Nanobody design against the MGS-like domain of carbamoyl phosphate synthase

The target is the MGS-like domain of the carbamoyl phosphate synthase large chain from Latilactobacillus sakei subsp. sakei.

Target sequence: MHLPSHGNVLMTVTNQDKAQALALAERFREVGYQIIATPGTTQQFKAAGIPVQQVDKINATSGDLLDKIKAGHIQLVINTTGLNEAPQVAKDSIVIRQTAIEHGIPLLTSLDTTDAILTVLESQSLLTKPL

Starting nanobody: QVQLQESGGGLVQAGGSLRLSCAASGNIRSIRVAGWYRQAPGKEREFVAGIFSYAPPLYADSVKGRFTISRDNAKNTVYLQMNSLKPEDTAVYYCAVRVLPPGSYVPSDFYWGQGTQVTVSS

Predicted structure:
Amino acid sequence: MHLPSHGNVLMTVTNQDKAQALALAERFREVGYQIIATPGTTQQFKAAGIPVQQVDKINATSGDLLDKIKAGHIQLVINTTGLNEAPQVAKDSIVIRQTAIEHGIPLLTSLDTTDAILTVLESQSLLTKPL
Amino acid sequence: QVQLQESGGGLVQAGGSLRLSCAASGNIRSIRVAGWYRQAPGKEREFVAGIFSYAPPLYADSVKGRFTISRDNAKNTVYLQMNSLKPEDTAVYYCAVRVLPPGSYVPSDFYWGQGTQVTVSS
């Protein structure tokens, strides 16, 4: 997986993961990424003082989230699901993941993997700015 | 506008220790990322150590176990403790930082110091 040094990261995480996701969002911003999130995640991140661009949830009329993925506006997708998710949330996650894969967008489905990838990005951020 | 001032360099015998300091001044709400880099004569500048707000520090393999990066957020100062120094550590050491300016949530590009000479004699 090759990740750019900056860009937009889409974060759509289950409720149980939102506290850990918040810490990871700070690290993404630290290396130059901007955060894009669905409304529930946006609400929590903004309450914690993290700047975030909101996108609409998947639905038949809006399609904003999928359009941004298809248009290449998203460089990385973080999507986690819980064991007791409502059926529609589970279906939305499948659509997000499939769309990211079809358009060659890197997709991470666990925050532990996200942490490992962030470590790589942080190392790159220290090495990519020679004088 | 941010200015960096390195200090603590000098001449030391092999096996000795030095502590470098990098004091940042200017329009700074916080230091987000800081690093130490070095350049020996005739060589390219190389990464030595880096420190983040939310991630563990990173070290070049050549200095692991001997050098420790740290910071004091209240003083906007970054430190490099250098132990067990070797002649190959001889270089000009540069501090670099990315900051959040007041009123901003977007980190700056790197600001660089002018460097401090470290010379390790055998």

The target's site spans a charge-rich helical stretch from Glu26 to Val31, another from Thr119 to Leu127, and the loop residues Pro51, Lys129 and Pro130. Numbering is sequential along each chain, with no antibody scheme applied.

All structures and outcomes here are computed, so every statement about binding is a prediction from a modeled interface. Each mutant is compared with the parent, the best design up to that point, and all replacements are in the nanobody.

1. Gly50Glu with Ser53Arg, both in CDR2, ranks worse. In the parent, Gly50 grazes target Leu126 and Ser53 makes a backbone hydrogen bond to target Glu30. The mutant has no reliable pose. Large charged side chains may crowd these positions, but their effects cannot be separated.

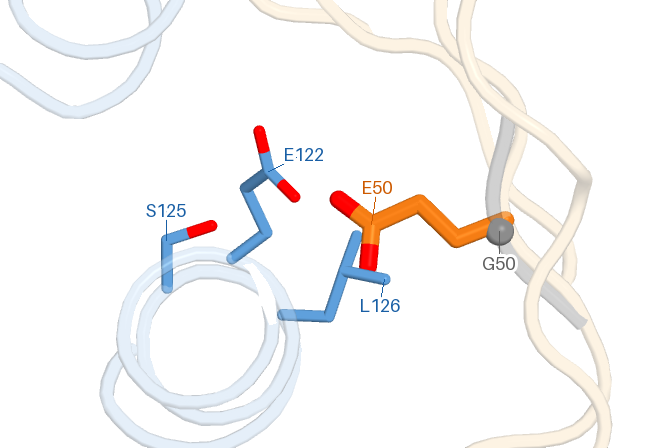
Gly50Glu laid onto the parent's pose near target Glu122, Ser125 and Leu126, with the old side chain gray, the new one orange and target residues blue. In every panel, a dashed line is a polar contact in that particular model; some don't hold up in repeat predictions, and the text doesn't count them.

2. Tyr105Thr in CDR3 is expected to reduce affinity. The tyrosine lies against target Pro51 and makes a backbone hydrogen bond to target Arg29. With threonine, the complex cannot be modeled confidently, perhaps because the ring's surface is lost with nothing to compensate.

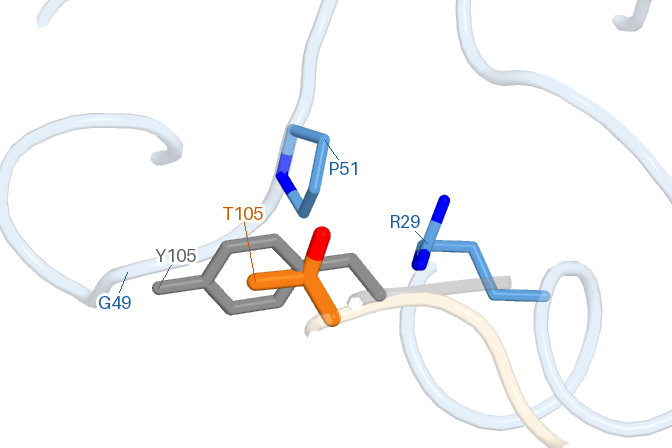
Tyr105Thr beside target Arg29, Gly49 and Pro51.

3. Arg32Glu, Tyr54Trp and Leu58Phe together are inferior by the score. The parent's Arg32 forms a salt bridge with target Glu26, Tyr54 rests on that same glutamate, and Leu58 covers target Ser123 and Leu126. No dependable pose emerges. Placing an acid opposite Glu26 is a plausible cause, though it is not tested alone.

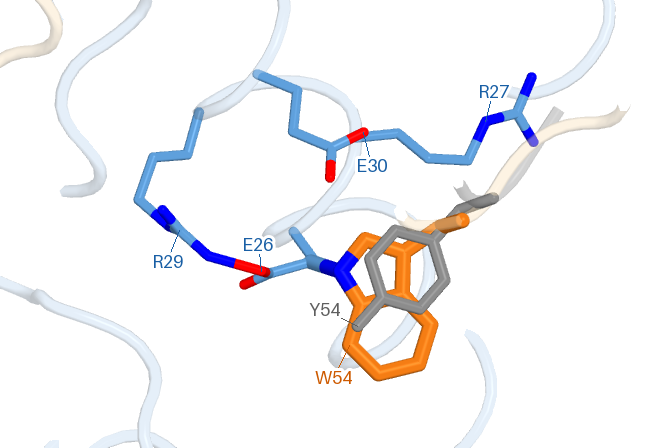
Tyr54Trp near target Glu26, Arg27, Arg29 and Glu30.

4. With Tyr54Asn, Tyr105Thr and Pro107Ile, predicted affinity rises sharply, and this mutant becomes the parent. Position 54 shifts from target Glu26 to Arg27, while Thr105 keeps the tyrosine's contacts. Ile107 packs against target Arg29 and Glu30, which proline only brushed, and its branched side chain should suit their aliphatic stems.

Target Glu30 also gains a salt bridge and packing from nanobody Arg32, and its backbone accepts a hydrogen bond from nanobody Arg98. Since Tyr105Thr alone ranks worse, the gain presumably depends on one or both of its partners.

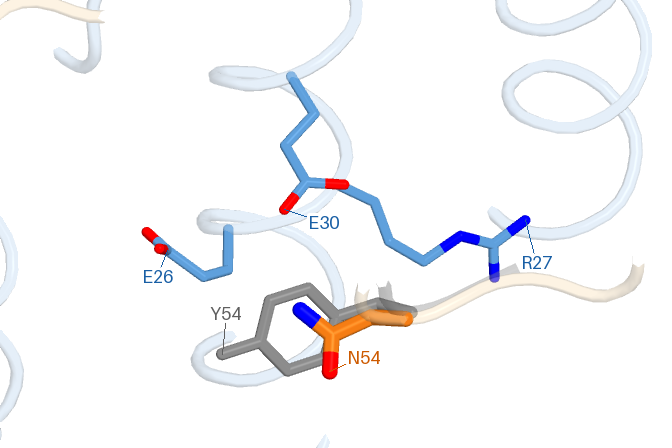
Tyr54Asn near target Glu26, Arg27 and Glu30.

5. Arg32Gln in CDR1 ranks far worse. Arginine pairs with both target Glu26 and Glu30, despite lying near the positive target Arg29, whereas neutral glutamine hardly reaches Glu30. Nanobody Asn54 trades target Arg27 for Glu26 and Glu30, and Ile107 loses target Arg29. The missing salt bridges probably account for the drop.

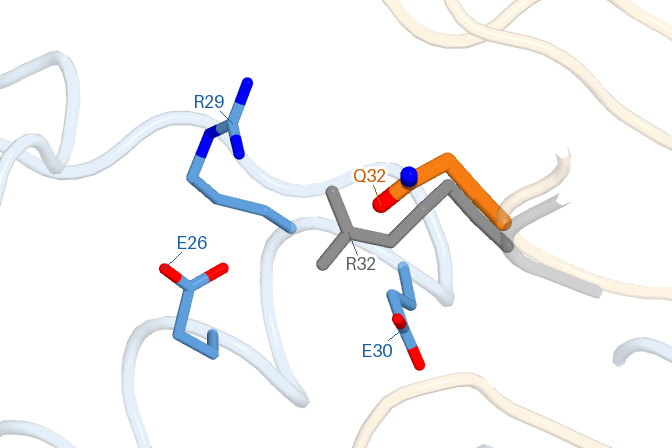
Arg32Gln facing target Glu26, Arg29 and Glu30.

6. Gly50His plus Arg98Lys is far inferior by the score. In the parent, Gly50 sits at the edge of target Leu126 and Arg98 hydrogen-bonds to the backbone of target Glu30. The mutant's placement is uncertain. Both mutants that enlarge position 50 fare poorly, suggesting limited room there, although each carries a second replacement.

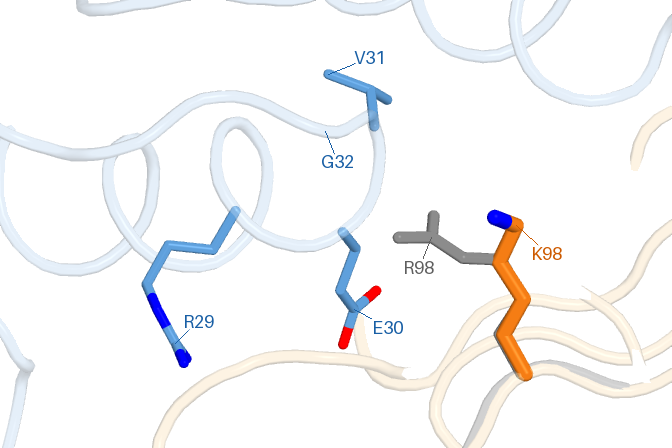
Arg98Lys laid onto the parent's pose near target Arg29, Glu30, Val31 and Gly32.

7. Leu58Phe with Phe110Trp is expected to enhance affinity, and both are carried forward. Phe58 keeps leucine's contacts with target Glu122, Ser123 and Leu126 and extends to Thr119. In CDR3, Phe110 only skims target Ser125 and Leu126, but Trp110 packs against target Pro130, as framework Trp112 now does too.

Broader rings plausibly cover the helix and the following loop more fully, though neither replacement can take sole credit. Leu58Phe also appears in mutant 3, so it is not unfavorable in every setting.

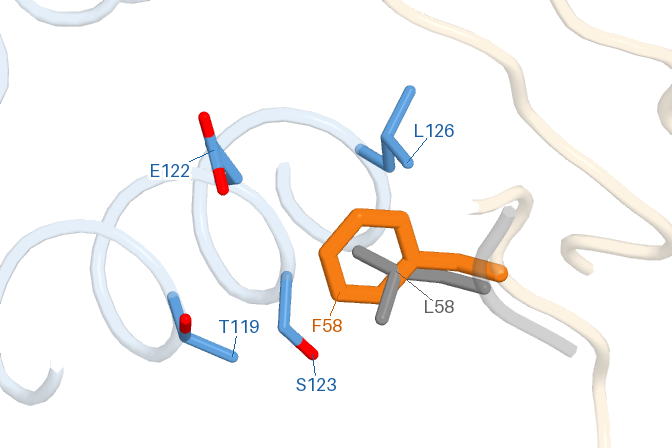
Leu58Phe against target Thr119, Glu122, Ser123 and Leu126.

8. With Ser53Asn and Asn54Asp, predicted affinity falls steeply. The parent's Ser53 makes two kinds of hydrogen bond with target Glu30, one involving backbone, and Asn54 rests on target Arg27. The mutant yields no trustworthy pose. Aspartate might pair with Arg27, but repulsion from the nearby glutamates could outweigh that.

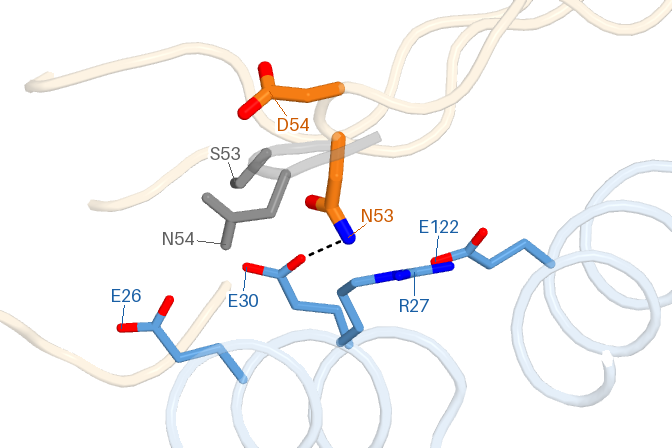
Ser53Asn and Asn54Asp near target Glu26, Arg27, Glu30 and Glu122.

9. Phe52His with Ser53Met ranks much worse. Phe52 spans both helical stretches, touching target Glu30, Val31, Glu122 and Leu126. Histidine is smaller and more polar, and methionine lacks the hydroxyl that serine offers Glu30. Either could matter, and the model is too uncertain to say which.

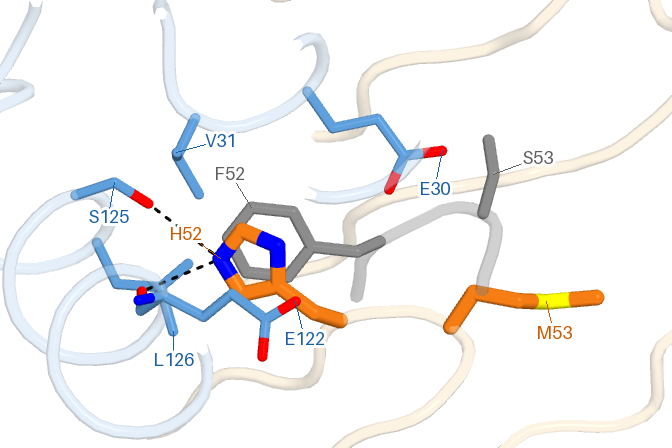
Phe52His and Ser53Met near target Glu30, Val31, Glu122, Ser125 and Leu126.

10. Arg32Gln, now on the parent containing Phe58 and Trp110, is again far inferior by the score. Glutamine packs against target Glu30, but both salt bridges disappear, and nanobody Trp112 loses target Pro130. Packing alone seems a poor substitute for arginine's polar contacts.

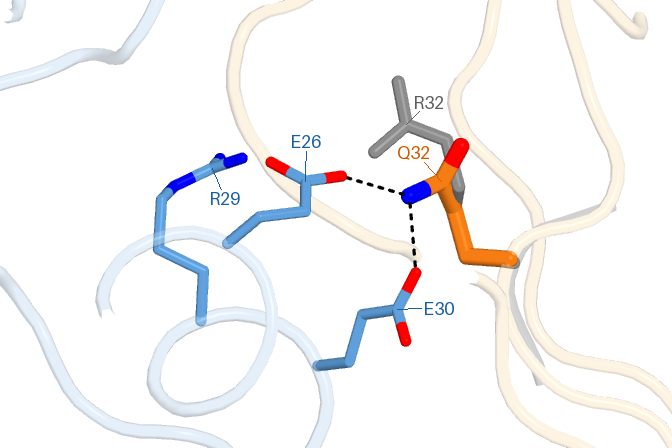
Arg32Gln beside target Glu26, Arg29 and Glu30.

11. Pro56Asn in CDR2 ranks better and joins the parent. Proline has no consistent target contact, asparagine only grazes target Glu122, and nanobody Asn54 loses its contact with target Arg27. These contacts do not explain the gain. Removing proline's backbone constraint may let the loop settle differently.

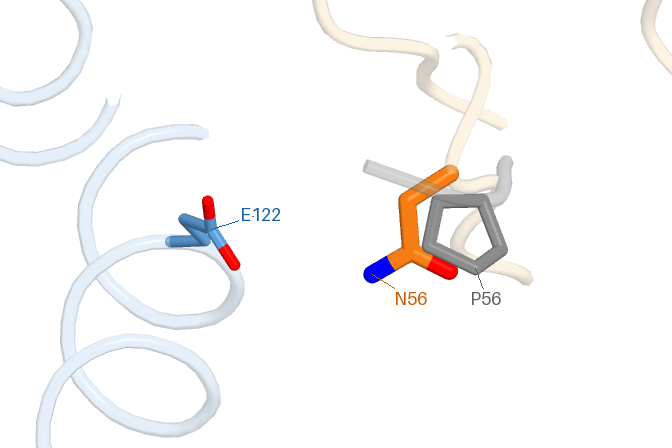
Pro56Asn near target Glu122.

12. Arg32Gln with Arg98Lys leaves predicted affinity about the same, and the parent stays. Lys98 preserves the hydrogen bond to the backbone of target Glu30. This time Gln32 hydrogen-bonds to both target Glu26 and Glu30, which may compensate for the lost salt bridges. Asn56 and Lys98 are both new since mutant 10, so the source of this tolerance is unclear.

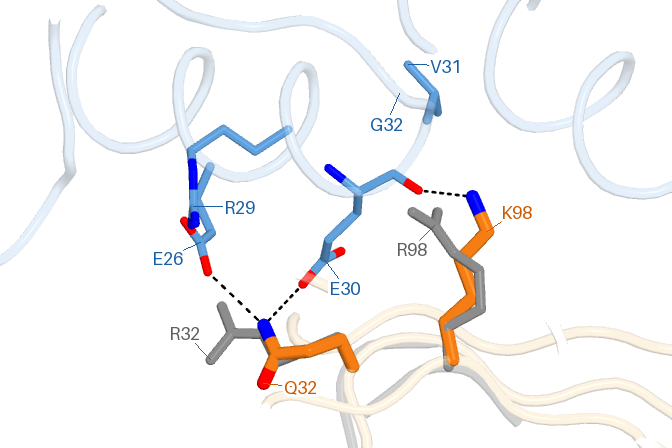
Arg32Gln and Arg98Lys near target Glu26, Arg29, Glu30, Val31 and Gly32.

13. Arg98Lys alone ranks level with the parent and is not adopted. Either basic side chain can donate the hydrogen bond to the backbone of target Glu30. In hindsight, this points toward Gly50His as the problem in mutant 6, although that parent was different.

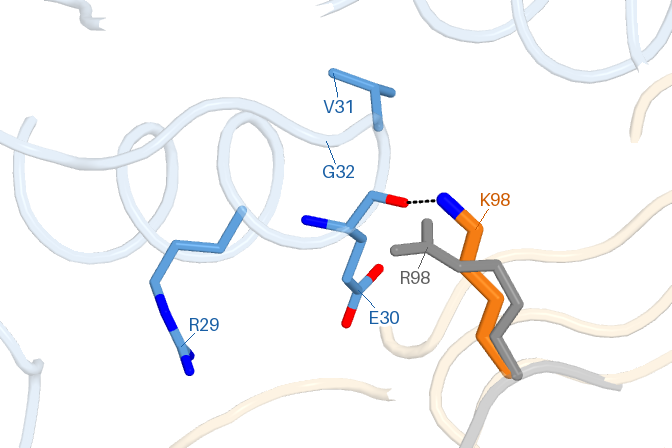
Arg98Lys beside target Arg29, Glu30, Val31 and Gly32.

14. Ala34Lys with Ser53Asn is roughly equal by the score, so neither is kept. Nanobody position 34 makes no steady contact before or after. Asn53 gives up serine's hydrogen bonds to target Glu30, and nanobody Val33 and Arg98 also lose that residue.

CDR3 may make up the difference: Leu100 and Ser104 engage target Arg29, while Thr105 swaps its hydrogen bond from Arg29 to target Gln34. Asn53 can therefore be tolerated, which casts more suspicion on Asp54 in mutant 8.

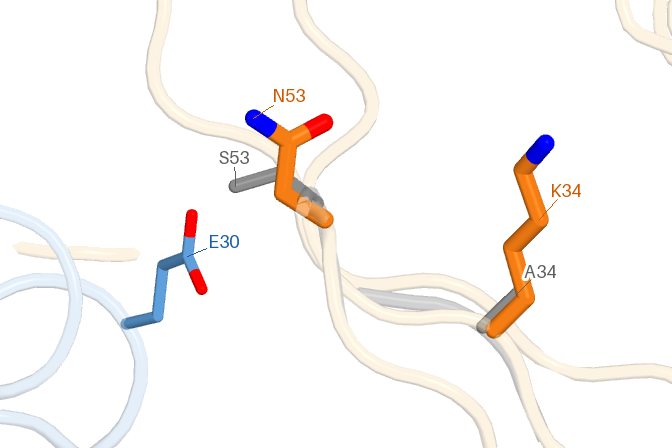
Ser53Asn and Ala34Lys, shown with target Glu30.

15. Val33Phe with Phe52Val is expected to reduce affinity greatly. In the parent, both residues pack against target Glu30, and Phe52 also reaches target Glu122 and Leu126. The mutant has no convincing pose. Phenylalanine at 33 may crowd Glu30, while valine at 52 is probably too short to span the helices.

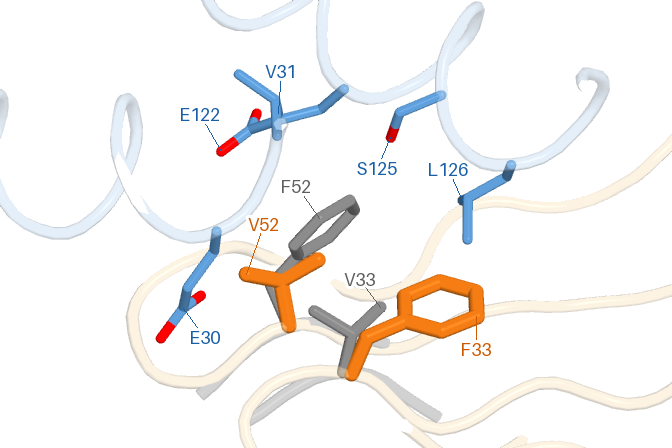
Phe52Val and Val33Phe laid onto the parent's pose near target Glu30, Val31, Glu122, Ser125 and Leu126.

The best design overall is mutant 11, which carries Tyr54Asn, Pro56Asn, Leu58Phe, Tyr105Thr, Pro107Ile and Phe110Trp. It ranks far better than the starting nanobody and has a confidently predicted interface.

Final sequence: QVQLQESGGGLVQAGGSLRLSCAASGNIRSIRVAGWYRQAPGKEREFVAGIFSNANPFYADSVKGRFTISRDNAKNTVYLQMNSLKPEDTAVYYCAVRVLPPGSTVISDWYWGQGTQVTVSS

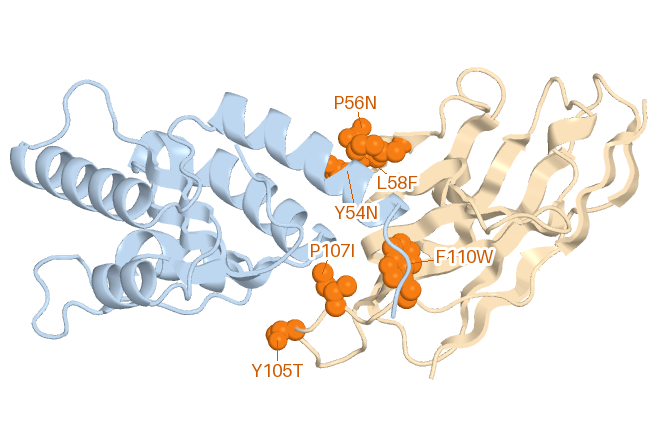
The final complex, with the target pale blue, the nanobody pale orange and side chains that differ from the start as orange spheres.

For this target, the predictions favor surrounding its Glu30 with hydrogen-bond donors and close packing. On the nanobody, that means arginine at 32, which also reaches target Glu26, arginine or lysine at 98, a small polar residue at 53, and aliphatic side chains at 33 and 107. Asn54 and Thr105 are favored in combination with Ile107, and asparagine is preferred to proline at 56.

Around target Leu126 and Pro130, the predictions favor aromatic cover from nanobody Phe47, Phe52, Phe58 and Trp110, with Tyr37 hydrogen-bonding to the Leu126 backbone. They argue against replacing Arg32 with glutamine alone. More tentatively, since the evidence comes from combined replacements, they disfavor acids at 32 or 54, bulk at 33, 50 or 53, and loss of the phenyl ring at 52.